Client: The target is phage membrane-bound lytic murein transglycosylase E, from Vibrio.

Target sequence: MPPELVIAVITQESRFEAHAQSPKGAKGLMQLMDINSVGIDPFDVDSNVGRGTALLARLLNQYDDVRLALAAYNAGEGNVRKYGGIPPFKETQHYVSRVVAHYEQLK

Starting nanobody, numbered sequentially like the target: QVQLQESGGGLVQAGGSLRLSCTYSGQISRILVMGWFRQAPGKERETVATIYFKGDVTQYADAVKGRFTISRDNAKDTVYLEMNSLKPEDTAVYYCASLYVSSSGRVEINWGQGTQVTVSS

Predicted starting complex, target first:
């Protein structure tokens, strides 16, 4: 798991705000939804990053493609399956583009 | 562990300048990003500026672009925040923070104790 990718995701998701919460209920540094934070406090820095990193690592292994893994992280695996790739959502396409660009700068 | 110590805060008139320093020590080869955050009374903590150790890539909050500069001096193990054209709304406790890879291999955040910046009109 590239640590630089984790940093790029944190930057895009919360800009390092540990108590960030989105209108859709995403929480903390890596903006975990409830399904991904079962059993932890999503506002606890260590727990949030640990869980978010584990999710991202699984997606990277499953898709073997950084852009697809990021699309799944942002839009959900169901949408990546439904559309056979990066969904045609402006938010998700912008998210993937911005995270990849930032990751390449940090590498 | 990474240890952080802030300094350089104080009282300054609007339009003035300050330089904050954050000295880091410990497992510094594991640091990925450092940044400055601030919290004004009654407000949520907000990002001010970050610097990524690889390549010294910087990022700034919109409210401080063009006025603040984050930088790093590797020889002194110190990150600086140079604050110019200070406004009363910049009044806050300023925190240095580091994101580093812990001994368990996870990315963790460590926070400094904070330094007060007060900008009078």
């Amino acid at each position: 798991m590239p640590p630089e990718l984790v940093i790029a995701v944190i930057t895009q998701e919360s800009r390092f705000e540990a108590h960030a919460q989105s209108p859709k209920g995403a929480k903390g540094l890596m903006q975990l939804m409830d399904i991904n934070s079962v059993g932890i406090d999503p506002f606890d820095v260590d727990s949030n990053v640990g869980r978010g990193t584990a999710l991202l690592a699984r997606l990277l292994n499953q898709y073997d493609d950084v852009r697809l893994a990021l699309a799944a992280y942002n839009a959900g695996e169901g949408n990546v399956r439904k559309y056979g790739g990066i969904p045609p959502f402006k938010e998700t396409q912008h998210y993937v583009s911005r995270v990849v660009a930032h990751y390449e700068q940090l590498k | 562990q990474v240890q952080l110590q802030e300094s350089g805060g104080g009282l300054v008139q609007a339009g003035g300048s300050l330089r904050l320093s954050c000295t880091y020590s410990g497992q510094i080869s594991r640091i990925l990003v450092m940044g400055w955050f601030r919290q004004a009374p009654g407000k949520e903590r907000e990002t001010v500026a970050t610097i990524y150790f690889k390549g010294d890539v910087t990022q700034y909050a919109d409210a401080v672009k063009g006025r603040f500069t984050i930088s790093r001096d590797n020889a002194k193990d110190t990150v600086y925040l140079e604050m110019n054209s200070l406004k009363p709304e910049d009044t806050a406790v300023y925190y240095c923070a580091s994101l580093y890879v812990s001994s368990s291999g996870r990315v963790e955040i460590n926070w400094g104790q904070g330094t007060q910046v007060t900008v009078s009109s």

Consultant: The structures, and whether a swap helps, harms or preserves binding, are computed rather than measured.

Client: Classify the effect on binding of the nanobody swaps Y52H, Q59T, L99D and R106Y.

Consultant: Predicted binding decreases, and no reliable pose emerges. In the starting design, our first reference, binder Tyr52 hydrogen-bonds to target Thr11 and His102, Leu99 rests against target Ile7 and Phe16, and Arg106 pairs with target Asp46. Putting aspartate against hydrophobic residues may be costly, but no swap is isolated.

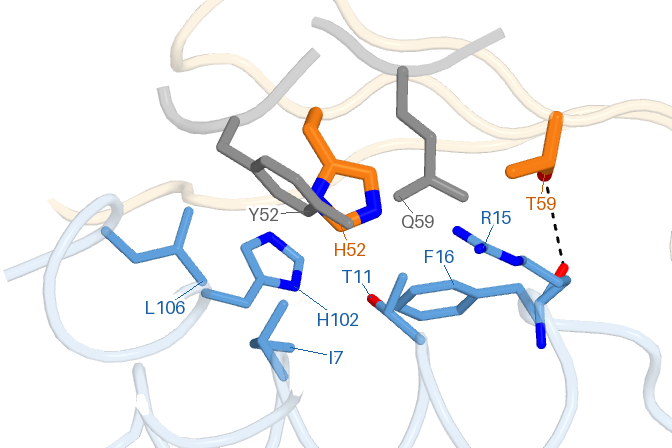
Y52H and Q59T, with old side chains gray and new ones orange, near target Thr11, Arg15 and His102 in blue. The close-ups each come from a single predicted structure, whose polar contacts are dashed; a bond that most other predictions lack is treated as absent in the text.

Client: Suppose someone swaps in L32I, K54L, V107I and I109E. Is that an upgrade?

Consultant: No, a predicted downgrade, with no dependable pose. Binder Ile109 in CDR3 touches target Val45 in the reference, so glutamate may be a poor match there, though any of the four could contribute.

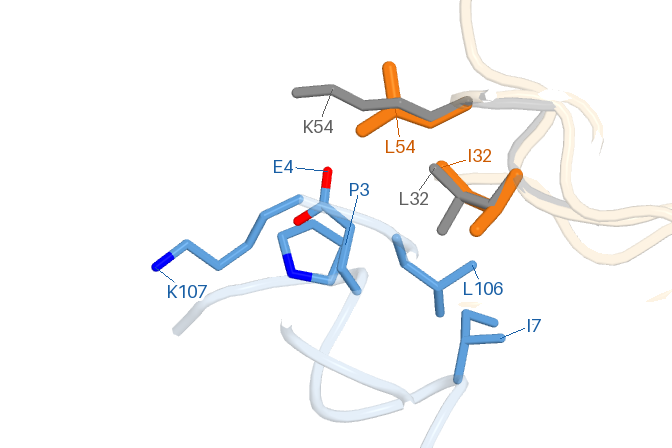
K54L and L32I, overlaid on the reference pose, near target Pro3, Ile7, Leu106 and Lys107.

Client: What happens when the binder carries L32T, Y52L, R106Y and E108P?

Consultant: Binding probably deteriorates, and the pose is uncertain. Leucine cannot reproduce the side-chain hydrogen bonds of binder Tyr52, nor tyrosine the salt bridge of Arg106. Removing binder Glu108 from beside the like-charged target Asp46 apparently fails to compensate.

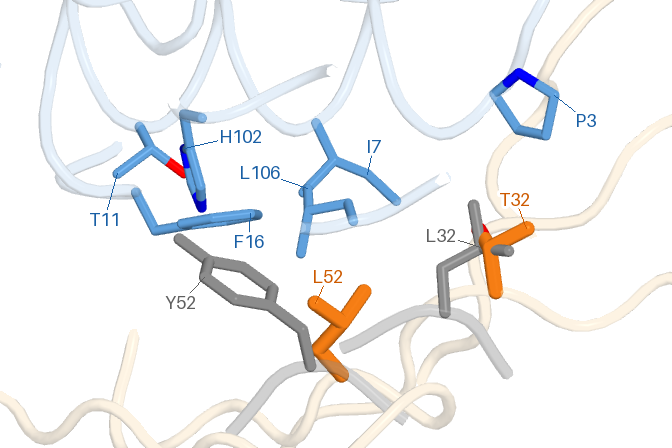
Y52L and L32T near target Pro3, Ile7, Thr11 and His102.

Client: How would you characterise the impact of L32N on the bound state?

Consultant: The modelled bound state is greatly stabilised, and this variant becomes the reference. In CDR1, Leu32 touches target Pro3 and Ile7, while asparagine keeps only Ile7. The binder shifts, gaining salt bridges from its Glu44 to target Arg15 and its Lys54 to target Glu4, while losing some other contacts. The smaller, polar residue may allow a better overall seating.

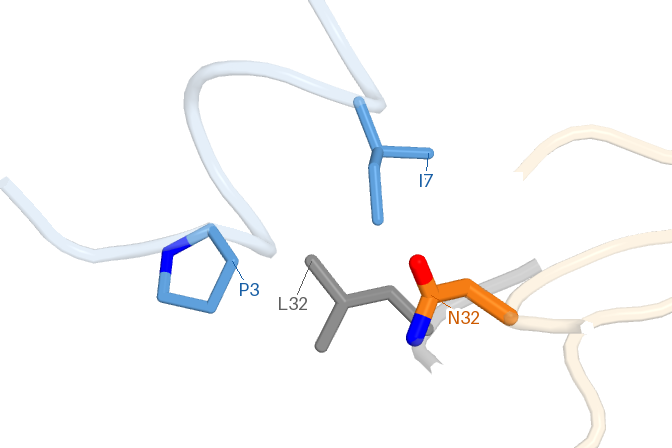
L32N beside target Pro3 and Ile7.

Client: Characterise the binding outcome of G105N.

Consultant: Improved binding is predicted, so the swap is kept. Gly105 in CDR3 only grazes the target. Asparagine hydrogen-bonds to the backbone of target Met1 and lies against Met1 and Thr53, plausibly giving the loop an extra anchor.

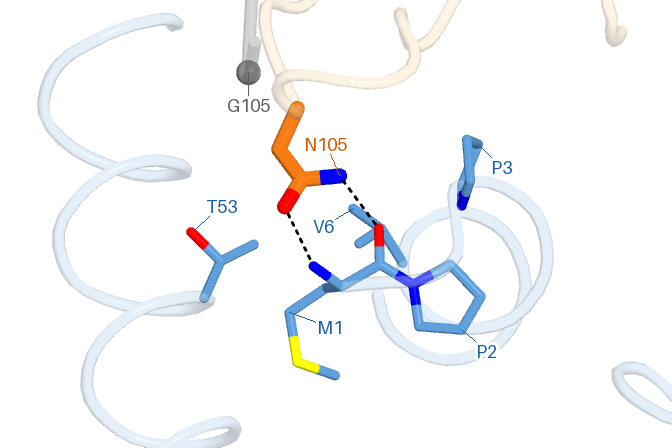
G105N near target Met1, Val6 and Thr53.

Client: Tell me whether G55L leaves binding better or worse than the reference.

Consultant: Far worse, by prediction. Gly55 in CDR2 has no lasting target contact, and the variant has no trustworthy pose, so contacts don't explain the loss. In this particular background, the loop may struggle to accommodate a larger residue.

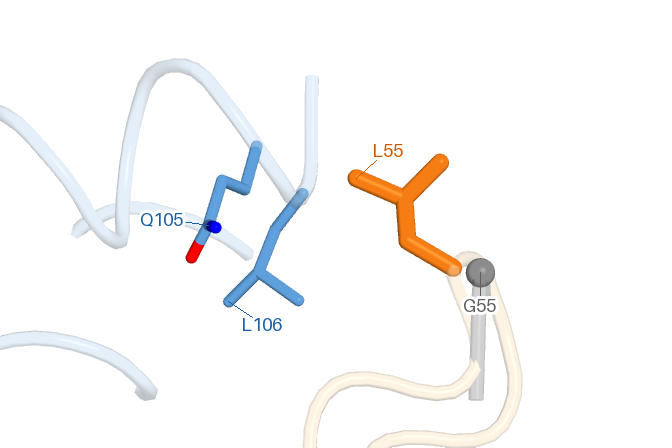
G55L, overlaid on the reference pose, near target Gln105 and Leu106.

Client: Classify the effect of R106T: increased, decreased or unchanged?

Consultant: Predicted binding is essentially unchanged, and the reference stays. Binder Arg106 forms a salt bridge with target Asp46, whereas threonine makes no consistent contact. The bridge seems to add little, perhaps because water solvates the separate charges well.

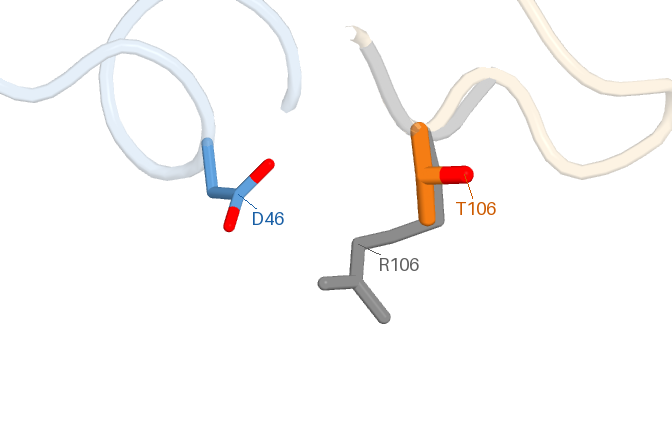
R106T near target Asp46.

Client: Would swapping in N105Y be an upgrade?

Consultant: No, more of a wash in the predictions, so binder Asn105 stays. Tyrosine keeps the hydrogen bond to target Met1 and the packing against Met1 and Thr53. It also reaches target Val6, but binder Val101 loses target Pro3 and Val6, so gains and losses may cancel.

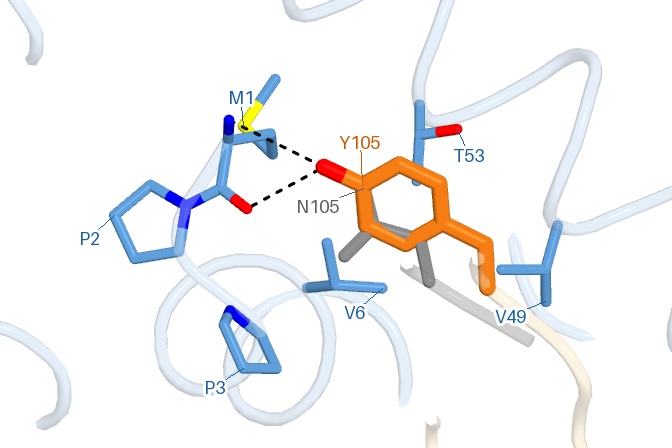
N105Y near target Met1, Pro3, Val6 and Thr53.

Client: What happens to binding with Y52R, L99G, S103E and R106N?

Consultant: It probably deteriorates sharply. Binder Tyr52 contacts target Ile7, Thr11, Phe16 and Leu106, but arginine retains only Leu106. Glycine at binder position 99 nearly lets go of target Phe16. Lost packing is a likely cause, though the swaps cannot be separated.

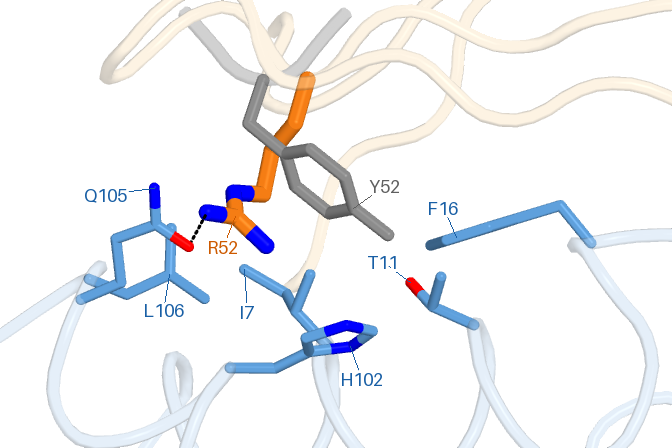
Y52R among target Ile7, Thr11, Phe16 and Leu106.

Client: How does S102I affect the bound state?

Consultant: The modelled bound state is destabilised. Ser102 in CDR3 just brushes target Pro3, and isoleucine finds no steady partner. Binder Asn105 also loses its hold on target Met1, suggesting that the swap disturbs the loop.

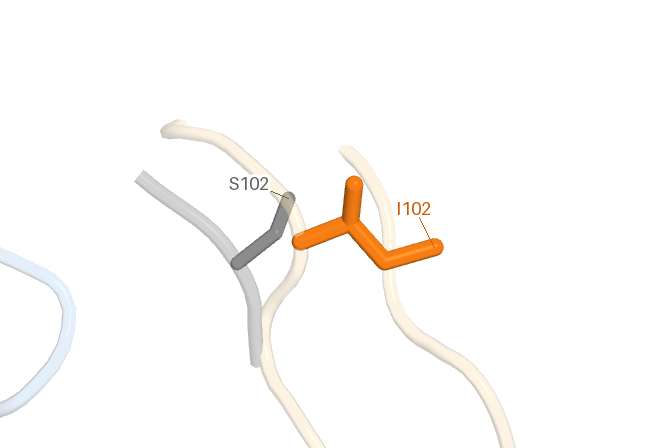
S102I, with no target residue close enough to draw.

Client: Characterise the outcome of K54I, L99R, V107T and I109E.

Consultant: Severely impaired binding is predicted, with no credible pose. In the reference, binder Leu99 touches target Phe16, Val107 touches target Val45 and Val49, and Ile109 touches target Leu29. Making all three polar or charged probably mismatches this hydrophobic surface, although K54I may contribute too.

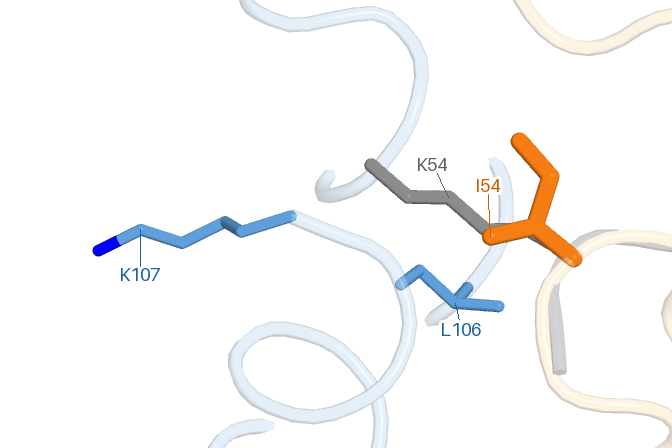
K54I, overlaid on the reference pose, near target Leu106 and Lys107.

Client: Do F53R, G55L, S102D and V107L leave binding better or worse?

Consultant: Better, by prediction, and all four enter the reference. Binder Leu107 touches target Phe16 and Val45, where valine touches Val45 and Val49. Binder Leu55 now settles against target Gln105 and Leu106, and binder Tyr52 gains a hydrogen bond to target His102. The new Arg53 and Asp102 make little or no contact. Since G55L alone fares badly, its effect appears to depend on the accompanying swaps.

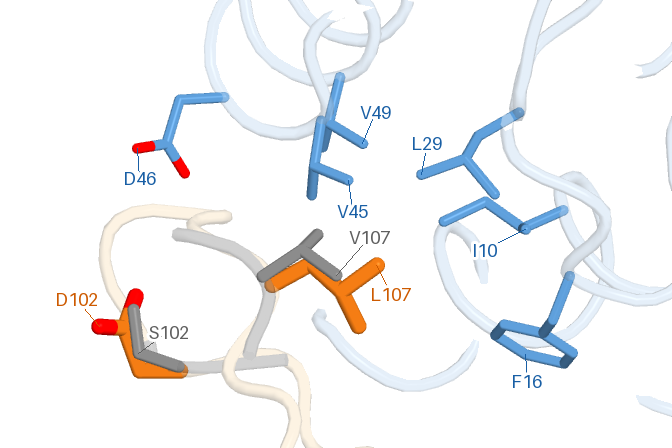
V107L and S102D, with target Phe16, Val45 and Val49.

Client: Classify the effect of E108Y on binding.

Consultant: Predicted binding increases, and the swap is carried forward. Neither side chain at this CDR3 position holds a steady contact with the target, so direct contacts don't explain the gain. Removing a negative charge or altering the loop's shape might help.

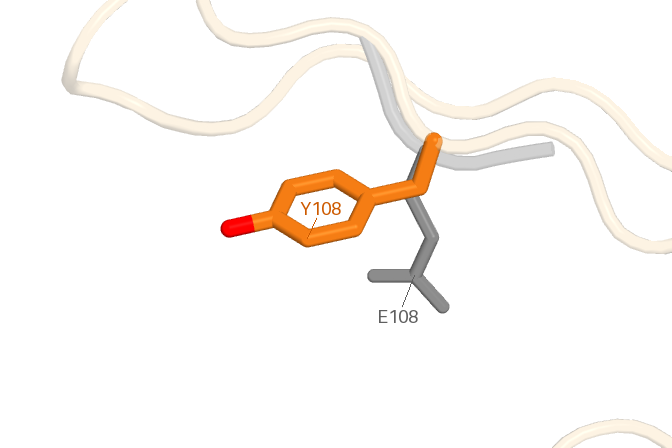
E108Y, with no target residue near enough to show.

Client: Suppose someone swaps in I109W. Is that an upgrade?

Consultant: No, a large predicted downgrade. Binder Ile109 touches just target Val45, whereas tryptophan also reaches Phe16, Leu29 and Asp46. However, the pose moves: binder Phe37 loses target Phe16, and binder Thr47 loses its hydrogen bond to target Arg15 while forming others. The bulky ring may gain its contacts at the expense of the overall fit.

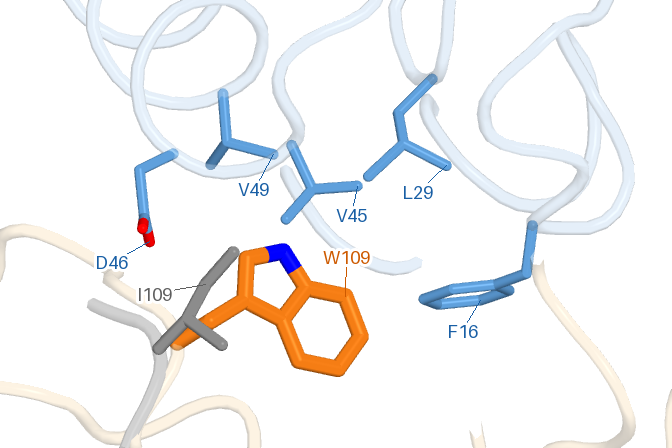
I109W, with the old binder overlaid on the new pose, near target Phe16, Leu29, Val45 and Asp46.

Client: What happens when the binder carries R53F, D102S, N105G and L107V?

Consultant: Binding probably deteriorates a great deal. Restoring these starting residues removes binder Asn105's anchor on target Met1 and binder Leu107's reach to target Phe16. It also leaves binder Leu55 without the three swaps it arrives with. Any of these losses may matter.

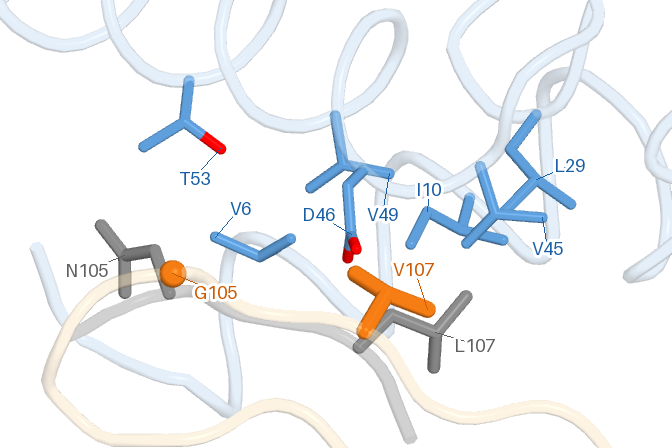
L107V and N105G near target Val6, Val45, Val49 and Thr53.

Client: How would you characterise the bound state with N32D, Y52L, S103N and I109L?

Consultant: Strongly destabilised in the predictions, with no reliable pose. Binder Tyr52's hydroxyl, which bonds to target Thr11 and His102, is gone, and binder position 32 gains a charge where it touches target Ile7. Both are plausible causes, but neither is isolated.

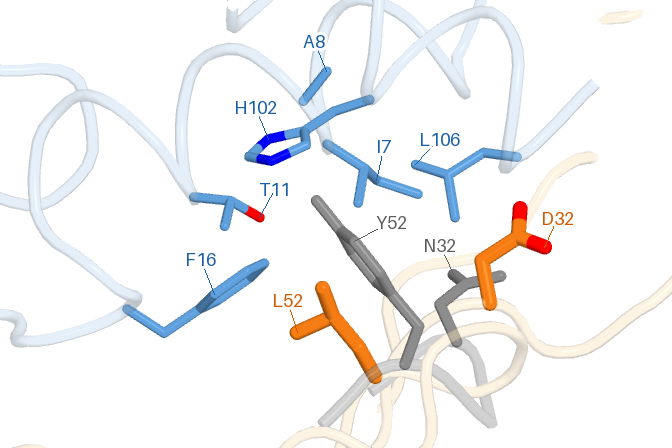
Y52L and N32D near target Ile7, Thr11, His102 and Leu106.

Client: Which design comes out best overall?

Consultant: The one carrying L32N, F53R, G55L, S102D, G105N, V107L and E108Y. It is predicted to bind far better than the start, with a confidently modelled interface.

Final sequence: QVQLQESGGGLVQAGGSLRLSCTYSGQISRINVMGWFRQAPGKERETVATIYRKLDVTQYADAVKGRFTISRDNAKDTVYLEMNSLKPEDTAVYYCASLYVDSSNRLYINWGQGTQVTVSS

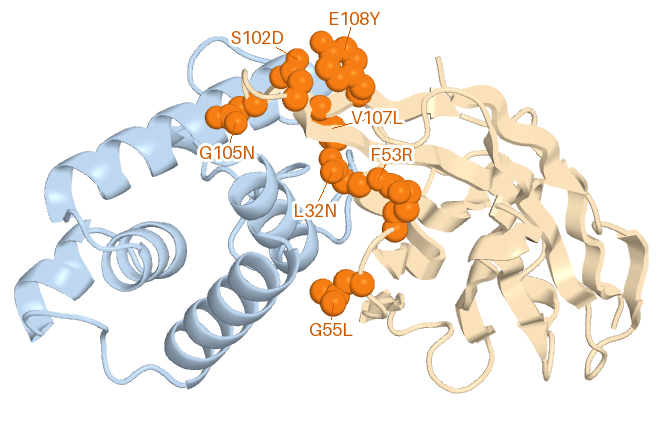
The final complex, with the target pale blue, the binder pale orange and side chains that differ from the start as orange spheres.

Client: What does this target want from a binder?

Consultant: The predictions favor hydrophobic cover for target Phe16, supplied by binder Val33, Phe37, Leu99 and Leu107, with Leu107 and Ile109 also covering target Val45. They favor tyrosine at binder position 52, where the ring packs and the hydroxyl bonds to target Thr11 and His102, although it is only ever replaced alongside other swaps. Framework Thr47 adds hydrogen bonds to the target backbone at Arg15 and Glu17.

Single swaps in the binder support asparagine at 32, tyrosine at 108, and asparagine or tyrosine at 105 to reach the backbone of target Met1. Binder Arg106's salt bridge looks dispensable.

The predictions disfavor tryptophan at binder position 109, isoleucine at 102, and leucine at 55 without its companion swaps. Less certainly, they also disfavor charges at 99 and 109, which face hydrophobic parts of the target.